# Fitting a two-helix minibinder to a DUF2120 protein

A glutamate on one of the target's helices lay at the center of the starting interface, surrounded by binder side chains. The target was a DUF2120 domain-containing protein from Methanobacteriales, possibly a single domain of it, and the binder was a 67-residue minibinder.

Target sequence: MKLHRIAGEIMGFFEAFEGSRPALDSREILIVRGMSRKRMNAEDMSRELDSLIEHLGATELDLLSEEGAALIGVMDEQIRSCVEVGTETDIGGIHRLKESLEDMNFSVDYRLCMADETGLFVVLYRDRSGVGPCFVEAVVSDLSE

Starting design: SPKTEEERLTEMIEKVKEMIEKLERKLRRLKGEANKKRRDITRSVIAILKKYLKMYQRQRAEVRRRQ

Structure prediction before any mutation:
Amino acid sequence: MKLHRIAGEIMGFFEAFEGSRPALDSREILIVRGMSRKRMNAEDMSRELDSLIEHLGATELDLLSEEGAALIGVMDEQIRSCVEVGTETDIGGIHRLKESLEDMNFSVDYRLCMADETGLFVVLYRDRSGVGPCFVEAVVSDLSE
Amino acid sequence: SPKTEEERLTEMIEKVKEMIEKLERKLRRLKGEANKKRRDITRSVIAILKKYLKMYQRQRAEVRRRQ
């Protein structure tokens, strides 16, 4: 319930609607995807992400820092522990998600942050042509016991 | 080749211990008021890693007990 509430707050902030069920839905970690109704170019995406962090009262971590890498490692293990052998096709970790979007030639921006024992990895991406909608992906992780 | 559950957990435990050691060294270098925010973040992440270390150690002990 906490994870779904926070994910809903994130999706609401971007005026995004979910086109399908969550990509991953467990007690420890939730991954949701949506399509934003907001018009956002690349500069807008960066500002909107900064505004989201402020709105949530979250603390941003540098993805390239040792702290960021450690948090990503925890979240990736939560993803792996939820994926049973042979049940999902290709649910990779956060690093794999980031690489996949970049390989698909999207304009991508993202933030890693923490709020009240919750880890957040939020991605905005759009076609590099600049035509079409902006998409939101949120990885919401319960870091408490 | 597939790894046993015990081998996987041992690898995870070793990785987490290494991350904790690196962050604890960083924490000792972060001195003064200008680094207070950096220390707070580092402490929070270390705390999270220590919870996960305990969890993995418990899981490995359970696997060993069943063997």

All structures and binding effects described here came from prediction, and none from laboratory measurement.

That glutamate, the target's Glu67, met the binder's Leu23 and Lys26 from helix 1 and Ile41, Thr42 and Val45 from helix 2. The site continued along the target's Ala70, Val74 and Glu77, with Leu143 and Glu117 to one side. Each step made swaps in the baseline, the best binder so far, and was compared with it.

## Step 1: positions 22, 48 and 49

Lys22Leu, Ile48Val and Leu49Glu gave a poorer predicted binder, with no reliable placement on the target. The binder's Lys22 had only grazed the target's Glu66, while Ile48 and Leu49 had rested on the target's Leu143 and Ala70. Shortening one hydrophobic side chain and charging the other plausibly undermined that packing.

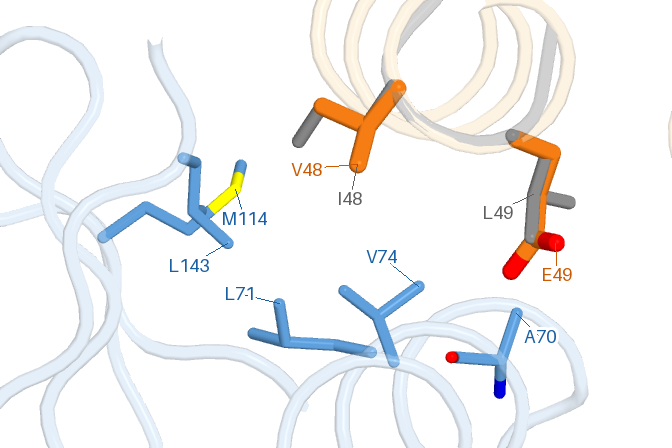
Ile48Val and Leu49Glu overlaid on the earlier pose near target Ala70 and Leu143, with old side chains gray, new ones orange and target residues blue. These views use one predicted model apiece and draw its polar contacts as dashes; a bond that most other predictions lack is treated as absent in the text.

## Step 2: positions 23, 45 and 56

Leu23Val, Val45Asn and Tyr56Phe together were expected to hurt. The original side chains had lain against target glutamates: Leu23 on Glu66 and Glu67, Val45 on Glu67, and Tyr56 on Glu77. Glutamate has a hydrocarbon stem, which a shorter or more polar neighbor may cover less well, but the variant's position was too uncertain to confirm this.

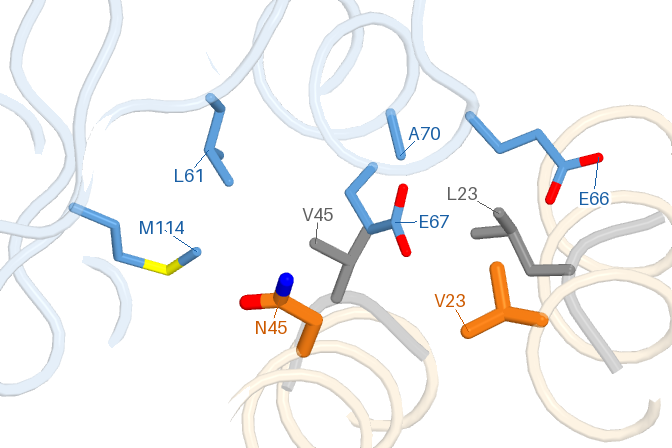
Val45Asn and Leu23Val beside target Glu66, Glu67 and Ala70.

## Step 3: positions 52 and 56

With Tyr52Val and Tyr56Lys, the design was expected to be a weaker binder. Tyr52 had covered the target's Val74 and hydrogen-bonded to its Gln78, and Tyr56 had leaned on its Glu77. No dependable complex emerged, perhaps because two broad rings were lost at once.

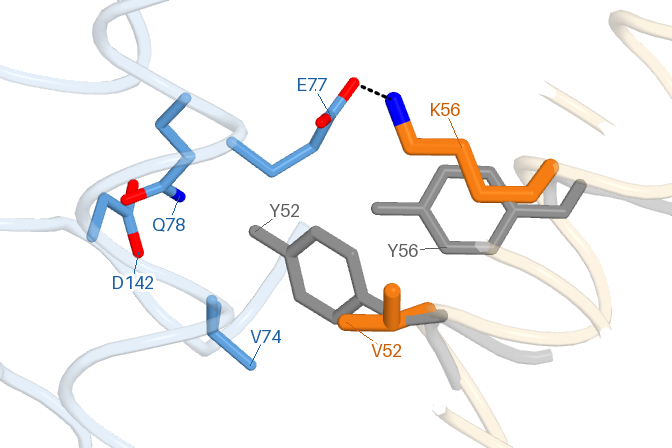
Tyr52Val and Tyr56Lys near target Val74, Glu77 and Gln78.

## Step 4: positions 42 and 48

Thr42Ser with Ile48Asn made a poorer predicted binder, whose docking was unresolved. Thr42 had both hydrogen-bonded to and nestled against the target's Glu67, and serine kept the hydroxyl but lacked the methyl. Asparagine was probably a poor substitute for isoleucine beside the target's nonpolar Leu143.

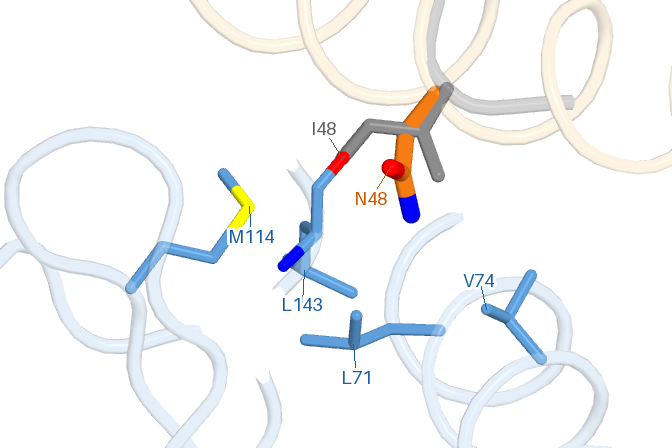
Ile48Asn superimposed on the earlier pose among target Leu71, Val74, Met114 and Leu143.

## Step 5: positions 8 and 45

Arg8Glu and Val45Gln were expected to weaken binding. Arg8 had formed a salt bridge with the target's Glu77, so reversing its charge could have brought repulsion. Glutamine was also longer and more polar than the valine that had touched the target's Glu67. The complex was too uncertain to test either idea.

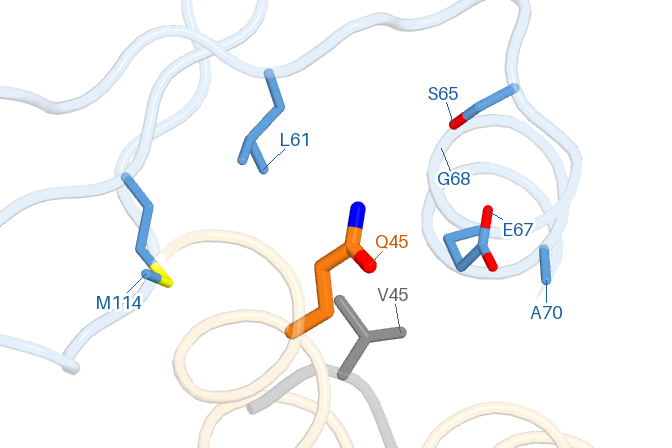
Val45Gln near target Leu61, Glu67, Ala70 and Met114.

## Step 6: positions 26 and 48

The variant carrying Lys26His and Ile48Phe was a poorer predicted binder and found no convincing fit. Histidine, shorter and usually neutral, was unlikely to reproduce lysine's salt bridge to the target's Glu67. A rigid ring may also have been awkward where isoleucine had met the target's Leu143.

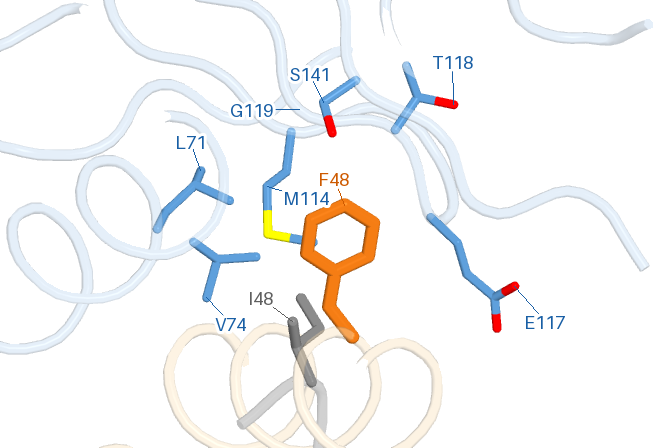
Ile48Phe among target Leu71, Val74, Met114 and Glu117.

## Step 7: positions 22 and 52

Lys22Arg and Tyr52Phe gave a better predicted binder, which became the baseline. Arginine, like lysine, only brushed the target's Glu66. Phenylalanine gave up the hydrogen bond to the target's Gln78 but packed against that residue, kept Val74 and reached Leu143, suggesting that this spot suited a plain hydrophobic ring. The binder's Val45 also gained the target's Met114, while Ile41 and Thr42 stopped packing on its Glu67. Neither swap was tested alone.

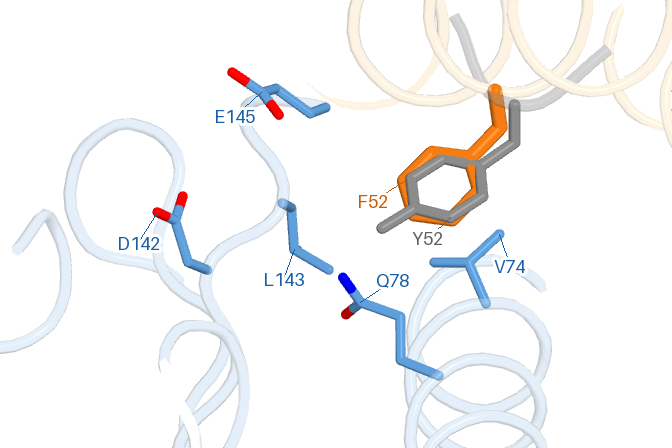
Tyr52Phe beside target Val74, Gln78 and Leu143.

## Step 8: positions 41 and 51

Ile41Phe and Lys51Arg were expected to hurt badly, and left no trustworthy pose. Ile41 had sat against the target's loop residue Thr59, where a ring may have been too bulky. Arginine kept the charge with which Lys51 had paired with the target's Glu117, so charge alone did not explain the result.

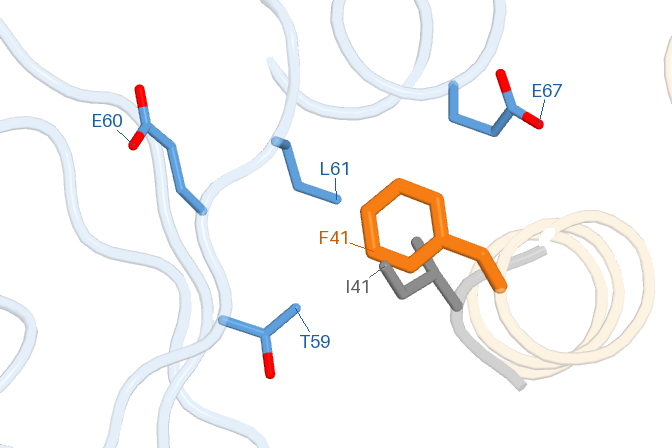
Ile41Phe near target Thr59, Glu60, Leu61 and Glu67.

## Step 9: positions 44 and 52

Ser44Asp plus Phe52Gly produced a far poorer predicted binder that could not be placed reliably. Ser44 had made only glancing contact with the target's Met114, and aspartate added negative charge facing an acidic site. Glycine removed the ring that had spanned the target's Val74, Gln78 and Leu143, and may have loosened helix 2.

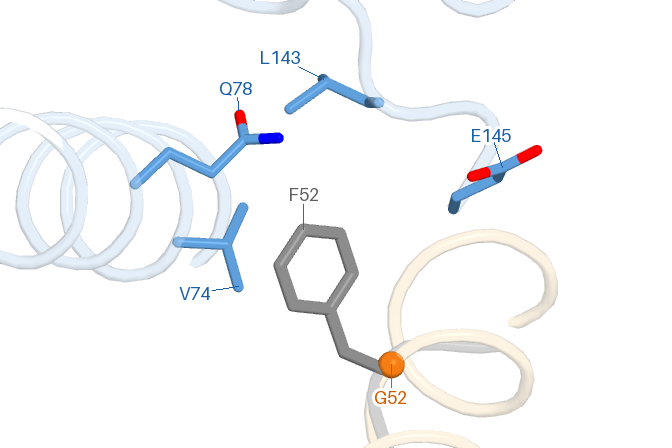
Phe52Gly overlaid on the earlier pose near target Val74, Gln78 and Leu143.

## Step 10: positions 12 and 42

After Met12Tyr and Thr42Arg, the design was expected to be a much weaker binder. Met12 had lain on the target's Glu77, and Thr42 had hydrogen-bonded to its Glu67. Both replacements were larger, so crowding could explain the lack of a credible complex, despite arginine's complementary charge.

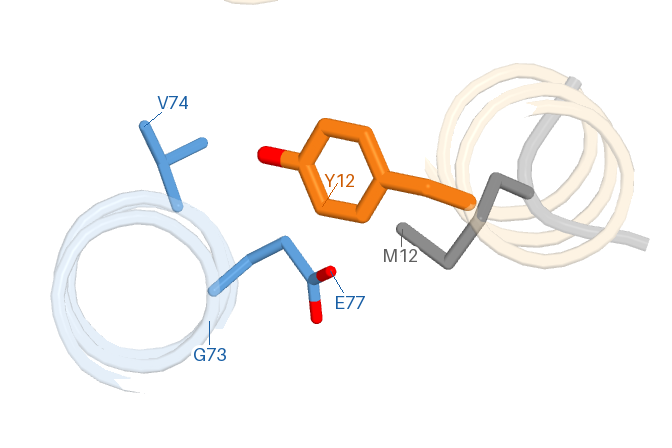
Met12Tyr beside target Gly73, Val74 and Glu77.

## Step 11: positions 15 and 48

Lys15Trp and Ile48Leu made a far better predicted binder and were carried forward. Lysine had held no steady contact, whereas tryptophan lay across the target's Ala69, Ala70 and Gly73. Such small residues leave a flat stretch of helix that a broad ring can cover. Leucine kept isoleucine's contact with the target's Leu143. Elsewhere, the binder's Met19 and Tyr56 picked up the target's Glu66 and Glu77 respectively, while Val45 lost the target's Met114.

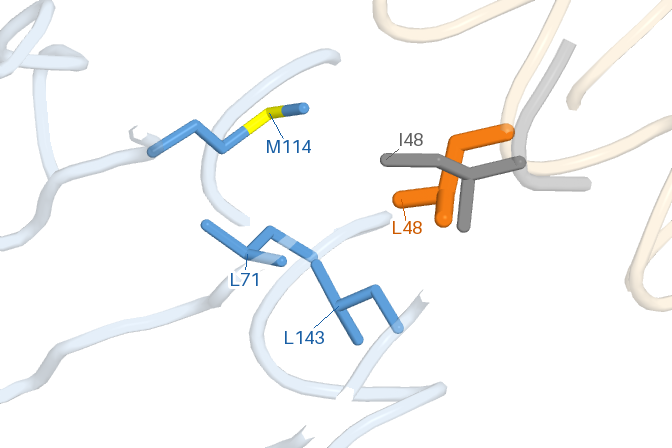
Ile48Leu among target Leu71, Met114 and Leu143.

## Step 12: positions 38, 44 and 63

Arg38Gln, Ser44Arg and Val63Ala were expected to help, and set a new baseline. None of the old side chains had touched the target consistently. Gln38 now hydrogen-bonded to the target's Glu67, and Arg44 hydrogen-bonded to its Thr59 while resting on its Met114. Ala63 stayed out of contact, and the binder's Lys26 added a salt bridge to the target's Glu66. These polar links probably contributed, though their shares could not be separated.

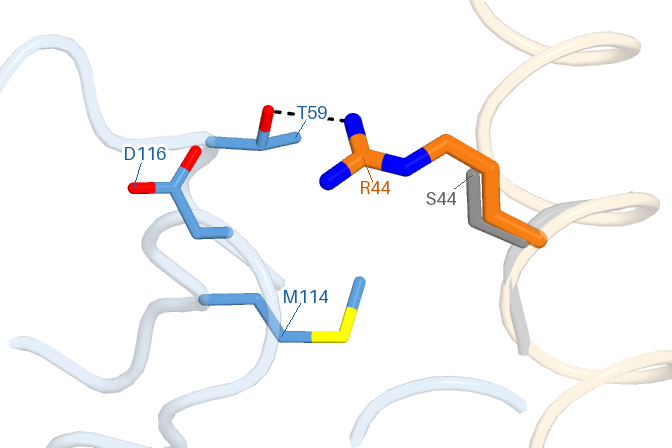
Ser44Arg near target Thr59, Met114 and Asp116.

## Step 13: positions 48 and 52

Leu48Lys with Phe52Leu was a much poorer predicted binder, and it sat differently on the target. Both positions lost the target's Leu143: Lys48 instead paired with its Glu28 and touched Val74, while Leu52 met Val74 and Glu77. The binder's Met12 also left the target's Glu77, and Trp15 left its Ala69. The new salt bridge apparently could not repay the disrupted packing.

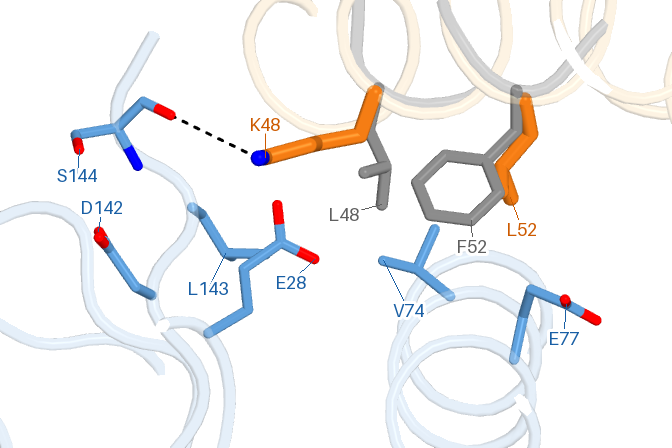
Leu48Lys and Phe52Leu near target Glu28, Val74, Glu77 and Leu143, with the old binder laid onto the new pose.

## Step 14: positions 44 and 55

Arg44Thr and Met55Tyr were expected to hurt considerably. Threonine touched the target's Met114 and Leu143 but lacked arginine's hydrogen bond to Thr59. Methionine had rested on the target's Glu145, whereas tyrosine met its Leu24 and Ser26. The binder shifted, gaining contact with the target's Leu71 but losing helix 1 packing on its Glu66, Glu67 and Ala69, which may have been the greater cost.

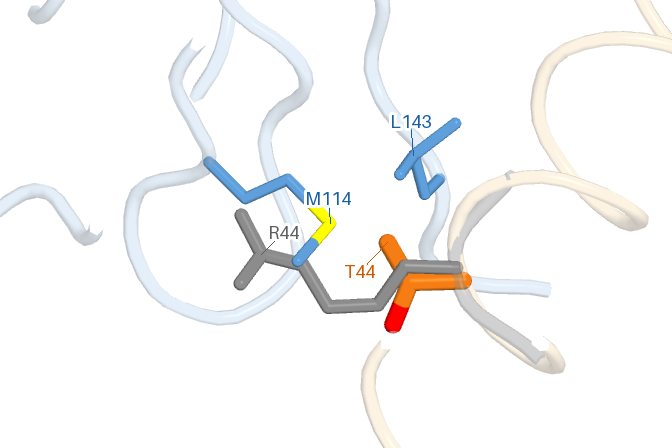
Arg44Thr beside target Met114 and Leu143, with the old binder superimposed on the new pose.

## Step 15: positions 12, 45 and 52

Met12Leu, Val45Lys and Phe52Leu yielded a far poorer predicted binder with no settled position. Met12 had packed on the target's Glu77, Val45 on its Glu67, and Phe52 on its Val74 and Leu143. Lysine may have been too long for valine's space, and leucine too small to replace the ring.

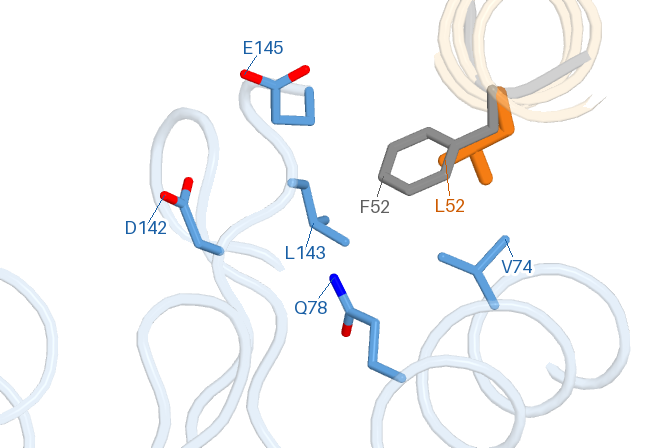
Phe52Leu overlaid on the earlier pose near target Val74, Gln78 and Leu143.

## Step 16: positions 25 and 48

Arg25Lys and Leu48Ile left predicted binding about the same, so the baseline stayed. Position 25 had no steady contact either way, and isoleucine still met the target's Leu143. The binder's Lys51 lost a hydrogen bond to that residue's backbone, and Met55 lost the target's Glu145. This near tie suggested that tryptophan supplied most of the gain in step 11.

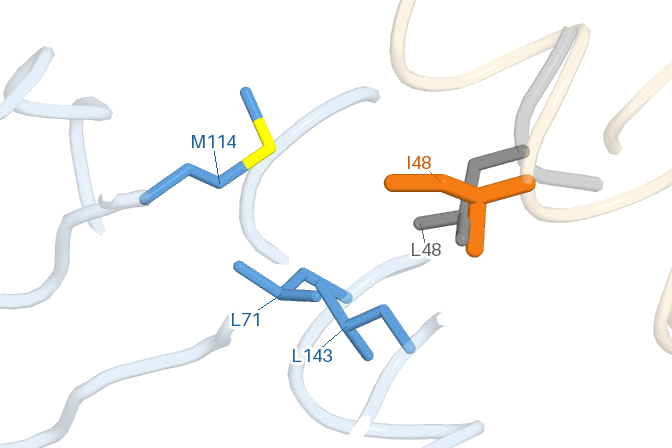
Leu48Ile among target Leu71, Met114 and Leu143.

## What the predictions favored

The best design came from step 12 and carried Lys15Trp, Lys22Arg, Arg38Gln, Ser44Arg, Ile48Leu, Tyr52Phe and Val63Ala. It was expected to be a far stronger binder than the start, with a confidently modelled interface.

Final design: SPKTEEERLTEMIEWVKEMIERLERKLRRLKGEANKKQRDITRRVIALLKKFLKMYQRQRAEARRRQ

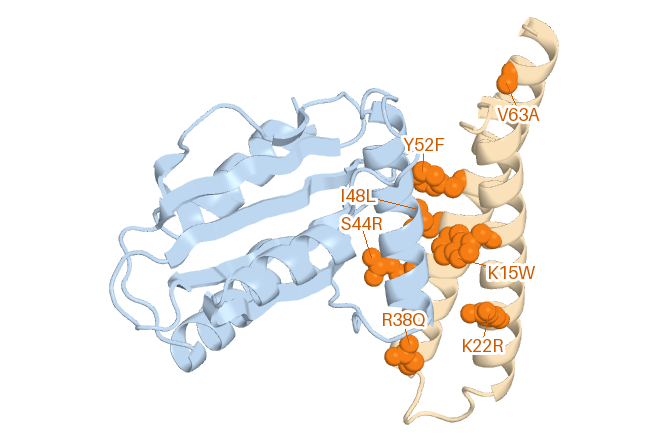
The final complex, with the target pale blue, the binder pale orange and side chains that differ from the start as orange spheres.

The predictions favored a broad ring at binder position 15 over the target's Ala69, Ala70 and Gly73, phenylalanine at 52 across its Val74 and Leu143, and leucine or isoleucine at 48 against its Leu143. The binder's Met12, Met19, Leu23, Val45 and Leu49 supplied further nonpolar packing along the target helix.

Polar partners completed the preferred interface: the binder's Lys26, Gln38 and Thr42 around the target's Glu67, Arg44 reaching the target's Thr59, and Lys51 pairing with its Glu117.

The swaps to avoid, judged only in combinations, were polar or charged residues at binder positions 45, 48 and 49, smaller side chains at 52, and bulkier ones at 12, 41 and 42. Although the site was acidic, the predictions favored keeping positive charge at the edges and preserving the hydrophobic packing between them.